# Side-chain changes in a minibinder against a DUF6950 protein

The target was a DUF6950 domain-containing protein from Caulobacterales.

Target sequence: MHPMSIRIAAARAAQARFRGQPLVWGTTDCVRILAFTMRHMRRPLSLAKAGSYRSPAGALKALRRDGHESLVAALDARGLPRITPARAAPADVLAMPGDGGLEALWIVLGNGRALGYHEDSDACCNIEVNYAAALGAWSTWVG

Starting binder sequence: MLTLKFKFDGKTYIKTVDESKEEIVKDSNGEPWMGFVVELNGKDYGLVPDDEFDEEFYNATVIELVQ

Every structure and binding outcome described here was computed, not measured by experiment.

## Step 1. Asp50Trp

Binder Asp50 sat in a loop and made no consistent contact with the target. With tryptophan in its place, the design scored far below the starting binder, which remained the incumbent, or best design so far. No reliable bound model emerged, and the original contacts did not explain the loss.

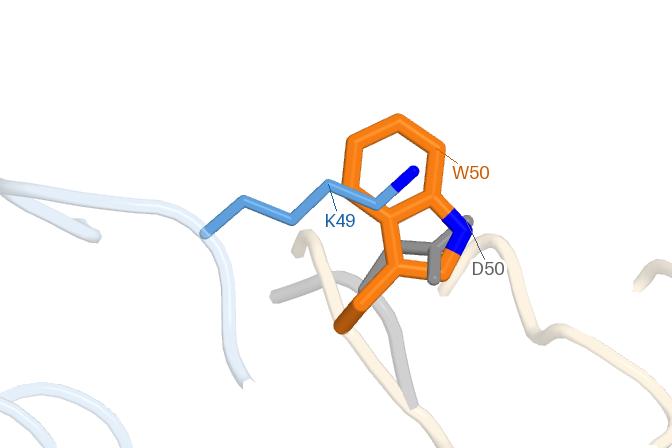
Asp50Trp overlaid on the incumbent's pose near target Lys49, with the old side chain gray, the new one orange and the target blue. These views use one predicted model apiece and draw its polar contacts as dashes; the text counts only contacts that most of the models share.

## Step 2. Leu2Arg

Leu2, on the binder's first strand, rested against target Arg39. Arginine here was computed to be highly unfavorable and was discarded. The binding geometry became uncertain, possibly because a positive charge had replaced a nonpolar group beside a target arginine.

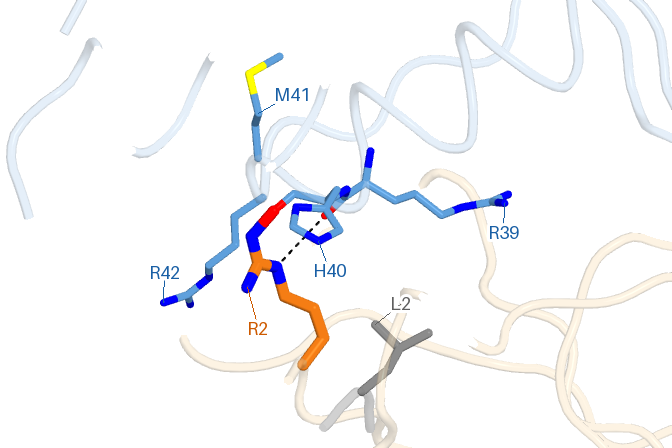
Leu2Arg with target Arg39, His40, Met41 and Arg42.

## Step 3. Leu2Lys + Tyr58Phe

Binder Leu2 and Tyr58 both touched target Arg39, and Tyr58, on strand 6, also reached target Arg42 and Pro44. The double change was far inferior by the score and was dropped. No dependable complex was predicted. Lysine may have been repelled like the arginine before it, but its effect could not be separated from the loss of the tyrosine hydroxyl.

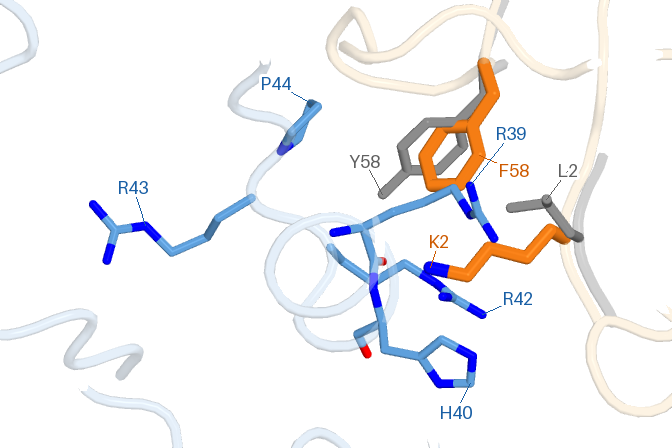
Leu2Lys + Tyr58Phe overlaid on the incumbent's pose, with target Arg39, His40, Arg42 and Pro44.

## Step 4. Pro32Glu

Binder Pro32, on strand 4, lay against target Thr27 and made backbone hydrogen bonds with target Thr27 and Arg54. Glutamate was expected to reduce affinity sharply, so proline stayed. The variant could not be placed with confidence. Proline's ring restricts the backbone and may have held this segment in a shape suited to the target loop.

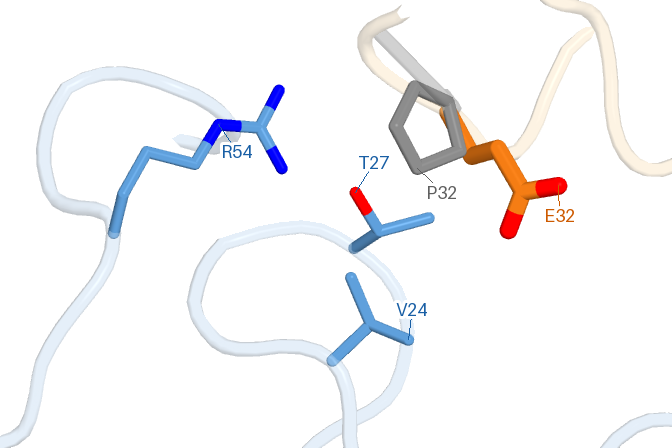
Pro32Glu overlaid on the incumbent's pose, with target Val24, Thr27 and Arg54.

## Step 5. Glu22Thr + Phe53Gln

Both changes fell in binder loops. Glu22 formed a salt bridge with target Arg39, made a backbone hydrogen bond to target Arg17 and touched target Phe36, while Phe53 leaned on target Pro44. The pair scored far below the incumbent and was rejected. Its bound position was unresolved. Losing the charge, the aromatic ring or both could have been responsible.

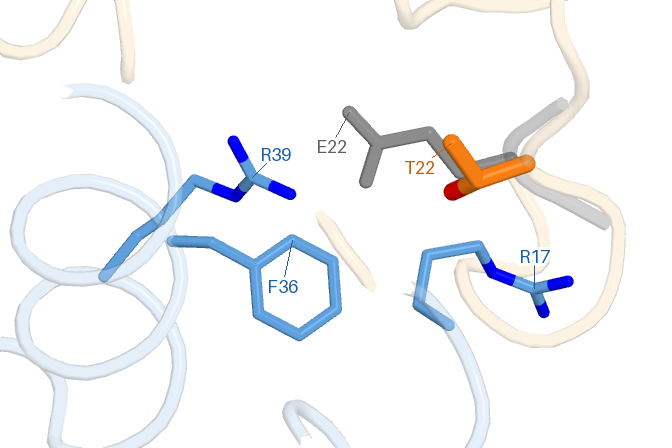
Glu22Thr overlaid on the incumbent's pose, with target Arg17, Phe36 and Arg39.

## Step 6. Leu2Phe + Phe53Tyr

Binder Leu2 touched target Arg39, and binder Phe53 touched target Pro44. Changed together, they gave a design that was superior by the score and became the incumbent.

Phe2 spread across target Arg39, His40 and Arg42, while Tyr53 kept the Pro44 contact. Elsewhere, binder Glu22 gained a hydrogen bond to target His40, and binder Trp33 reached target Thr27. Binder Pro32 shifted its packing from target Thr27 to Val24 and lost its hydrogen bond to target Arg54. A broad, uncharged ring at position 2 plausibly suited the flat groups of arginine and histidine, although neither change was tested alone.

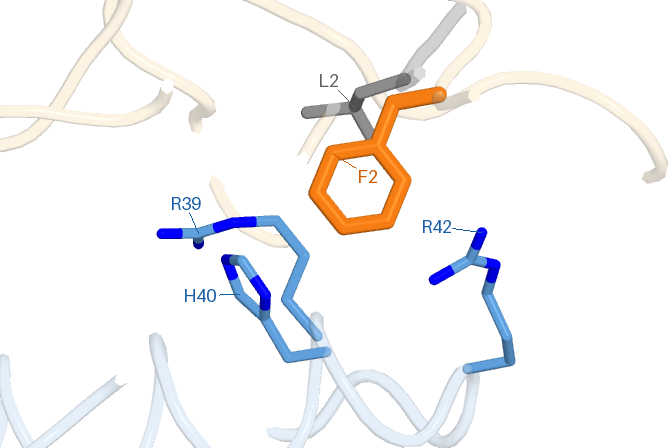
Leu2Phe with target Arg39, His40 and Arg42.

## Step 7. Asp51Gly

From its binder loop, Asp51 formed salt bridges with target Arg32 and Arg39 and touched target Ala35 and Ser46. The glycine variant scored below the incumbent and was set aside. Gly51 held no persistent contact. Binder Pro32 moved from target Val24 back to Thr27, and binder Trp33 and Met34 lost contact with target Thr27 and Phe36, respectively. In this background, apparently, nothing made up for the lost interactions.

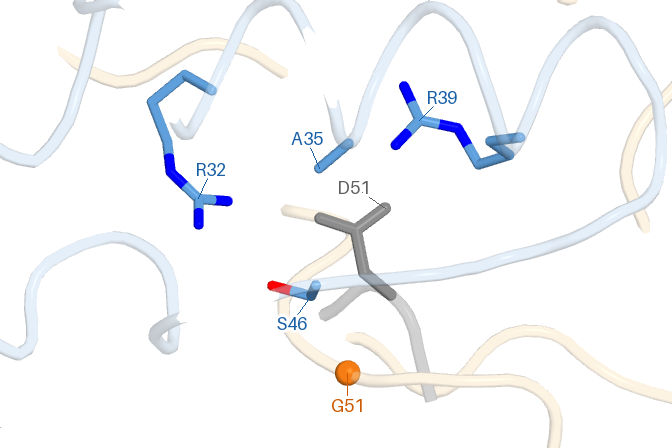
Asp51Gly with target Arg32, Ala35, Arg39 and Ser46.

## Step 8. Pro32Trp + Pro49Glu

In the incumbent, Pro32 nestled against target Val24 and Thr28 and made a backbone hydrogen bond to target Thr27. Binder Pro49, on strand 5, touched target Arg39. Replacing both was computed to be strongly unfavorable, and the prolines were retained. There was no trustworthy bound model, but the result was consistent with a need for a compact, rigid residue at one or both sites.

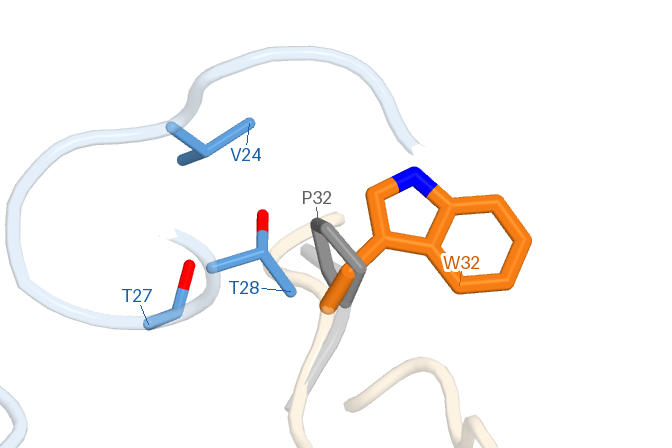
Pro32Trp overlaid on the incumbent's pose, with target Val24, Thr27 and Thr28.

## Step 9. Glu22Gln + Pro49Tyr

Binder Glu22 engaged target Arg17, Phe36, Arg39 and His40, and binder Pro49 lay against the same Arg39. This combination was expected to reduce affinity greatly and was not kept. Its docking was uncertain. Glutamine removed a charge and tyrosine may have crowded the site, but their effects were confounded.

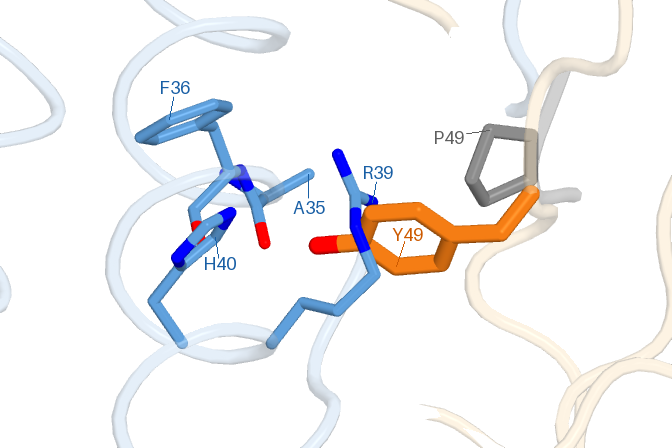
Pro49Tyr overlaid on the incumbent's pose, with target Ala35, Phe36, Arg39 and His40.

## Step 10. Met34Phe + Tyr58Leu

Binder Met34, on strand 4, fitted against the target's helical residues Arg17, Phe18 and Phe36. Binder Tyr58 touched target Arg39 and Pro44 and hydrogen-bonded to the Arg39 backbone. By the score, the variant was far inferior, and the incumbent stood. No convincing complex was found. Perhaps a rigid ring could not fit where flexible methionine had, or leucine lacked tyrosine's reach and hydroxyl.

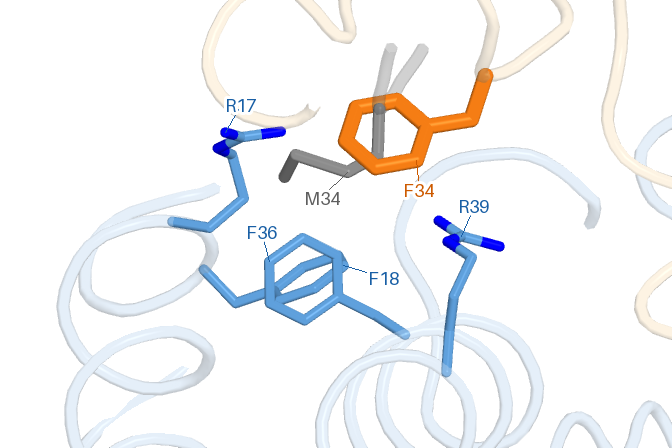
Met34Phe with target Arg17, Phe18, Phe36 and Arg39.

## Step 11. Glu31Arg

Binder Glu31, on strand 4, formed a salt bridge with target Arg54. Reversing its charge was expected to enhance affinity, and this design became the incumbent. Arg31 hydrogen-bonded to the backbone of target Trp25 and lay along target Thr27 and Arg54. Contacts made by the longer side chain apparently outweighed both the lost salt bridge and the closeness of two positive charges.

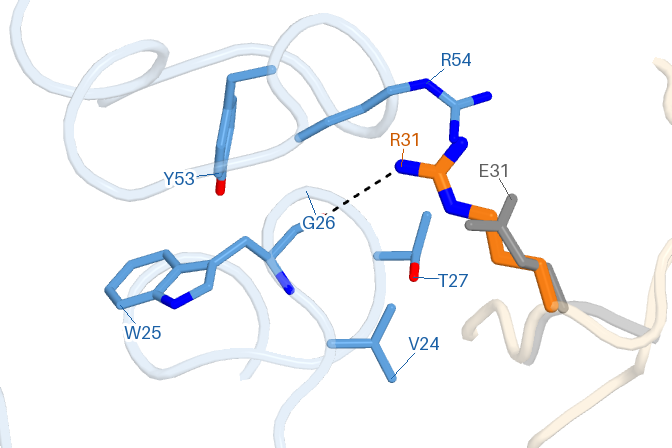
Glu31Arg with target Trp25, Thr27, Arg54 and their neighbors.

## Step 12. Glu19Leu

Glu19, in a binder loop, touched target His40 and formed a salt bridge with target Arg42. Leucine scored about level with the incumbent and was not adopted. Leu19 rested on target Arg39 and His40, while binder Phe2 lost its contact with that histidine. The new packing may have offset the losses, or the salt bridge may have mattered little.

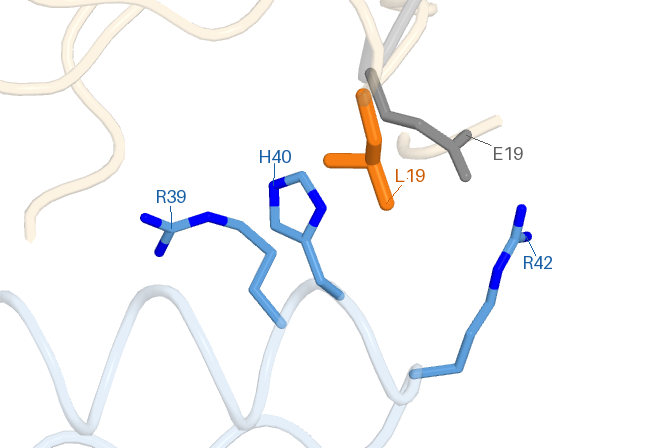
Glu19Leu with target Arg39, His40 and Arg42.

## Step 13. Glu19Gln

The same binder glutamate, beside target His40 and Arg42, was next replaced by its amide counterpart. The change was computed to be roughly neutral, so Glu19 stayed. Gln19 still touched His40 and hydrogen-bonded to Arg42, which also gained a backbone hydrogen bond with binder Met1. Together with step 12, this suggested that the charge at position 19 was dispensable.

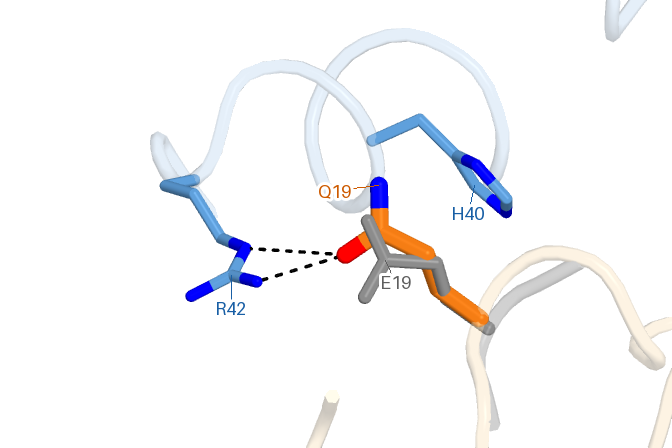
Glu19Gln with target His40 and Arg42.

## Step 14. Asp51Gly + Glu52Asp

By now binder Asp51 touched target Ala35 and Ser46 and formed a salt bridge with target Arg39, but no longer with Arg32. Its loop neighbor Glu52 only grazed target Ser46. The pair scored above the incumbent and was carried forward.

Gly51 merely brushed target Arg32 and Ser46, as Asp52 did target Lys49. However, binder Asp50 gained a hydrogen bond between its backbone and that of target Ala50, suggesting that the loop had settled differently. Since Asp51Gly alone had been unfavorable in step 7, the gain may have depended on Asp52, on the background containing Arg31, or on both.

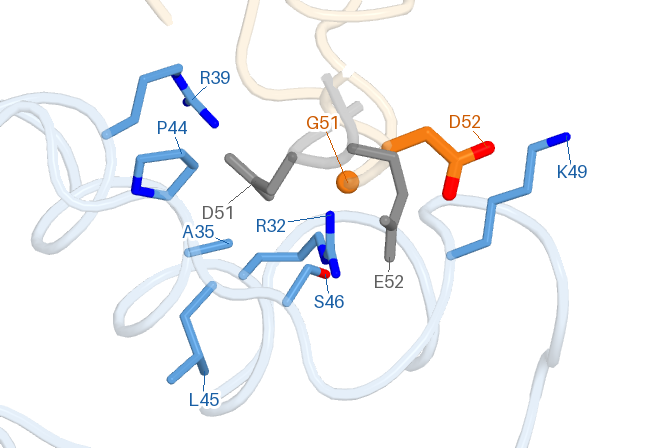
Asp51Gly + Glu52Asp with target Arg32, Ala35, Arg39, Ser46 and Lys49.

## Step 15. Arg31Glu

Binder Arg31 lay against target Thr27 and Arg54, though its hydrogen bond to target Trp25 was absent from this incumbent. Restoring glutamate was computed to be highly unfavorable, and arginine was kept. The salt bridge with Arg54 did return. As in step 11, arginine's packing seemed to count for more than charge pairing.

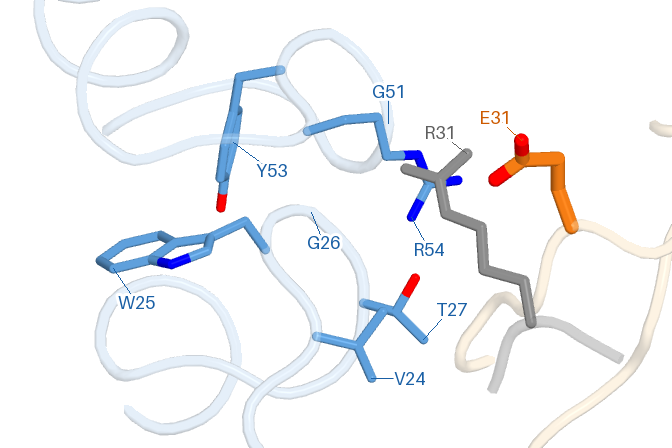
Arg31Glu with target Trp25, Thr27, Arg54 and their neighbors.

## Step 16. Glu22Gln

Binder Glu22 still held its salt bridge to target Arg39, hydrogen bonds to target Arg17 and His40, and contact with target Phe36. Glutamine alone scored far below the incumbent and was rejected. No reliable bound arrangement remained. Because the two side chains are nearly the same size, the negative charge was probably what mattered, and its loss could have sufficed to explain step 9.

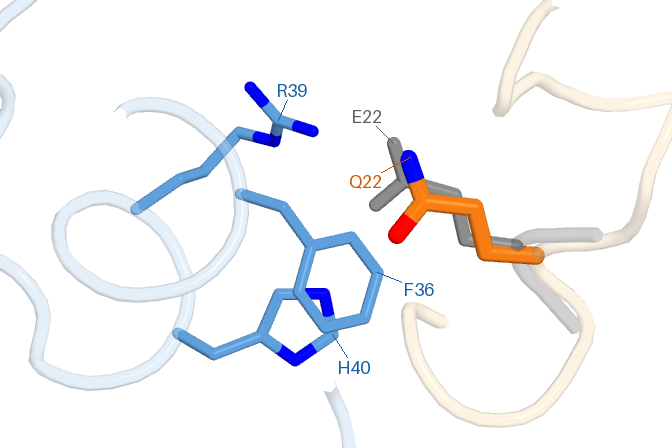
Glu22Gln overlaid on the incumbent's pose, with target Phe36, Arg39 and His40.

## The final design and what the predictions favored

The best design came from step 14. It carried Leu2Phe + Glu31Arg + Asp51Gly + Glu52Asp + Phe53Tyr, scored far above the start and had a confidently predicted interface.

Final binder sequence: MFTLKFKFDGKTYIKTVDESKEEIVKDSNGRPWMGFVVELNGKDYGLVPDGDYDEEFYNATVIELVQ

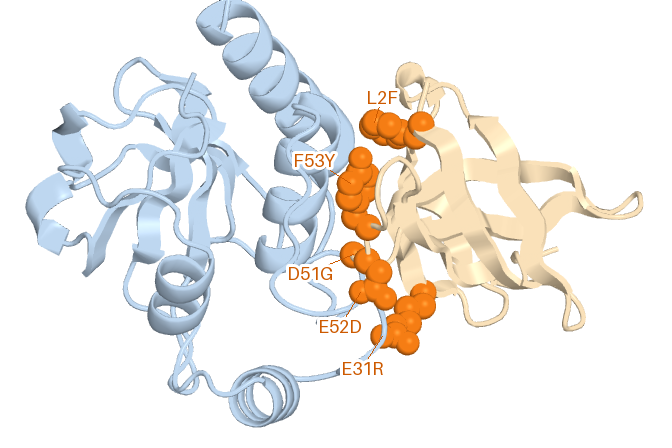
The final complex, with the target pale blue, the binder pale orange and the side chains that differ from the start shown as orange spheres.

Around target Arg39, His40 and Arg42, the predictions favored a well-placed negative charge among uncharged packing groups. Binder Glu22 supplied that charge, whereas position 19 accepted leucine or glutamine. Phenylalanine at binder position 2 was favored jointly with tyrosine at 53. Binder Met34, Pro49 and Tyr58 packed against the target's helices and appeared worth keeping, although each was changed only alongside another residue.

At the target loops bearing Thr27 and Arg54, the predictions favored a long arginine at binder position 31 and proline at 32, with the untested Trp33 adding packing. Gly51 with Asp52 was also favored, accompanied by backbone pairing with target Ala50.

The changes to avoid, by these predictions, were neutralizing binder Glu22, replacing Pro32, and introducing a positive charge at position 2, tryptophan at 50 or glycine at 51 on its own. Glutamate at 31 was also disfavored despite its salt bridge, so charge pairing with this arginine-rich surface had to be judged site by site.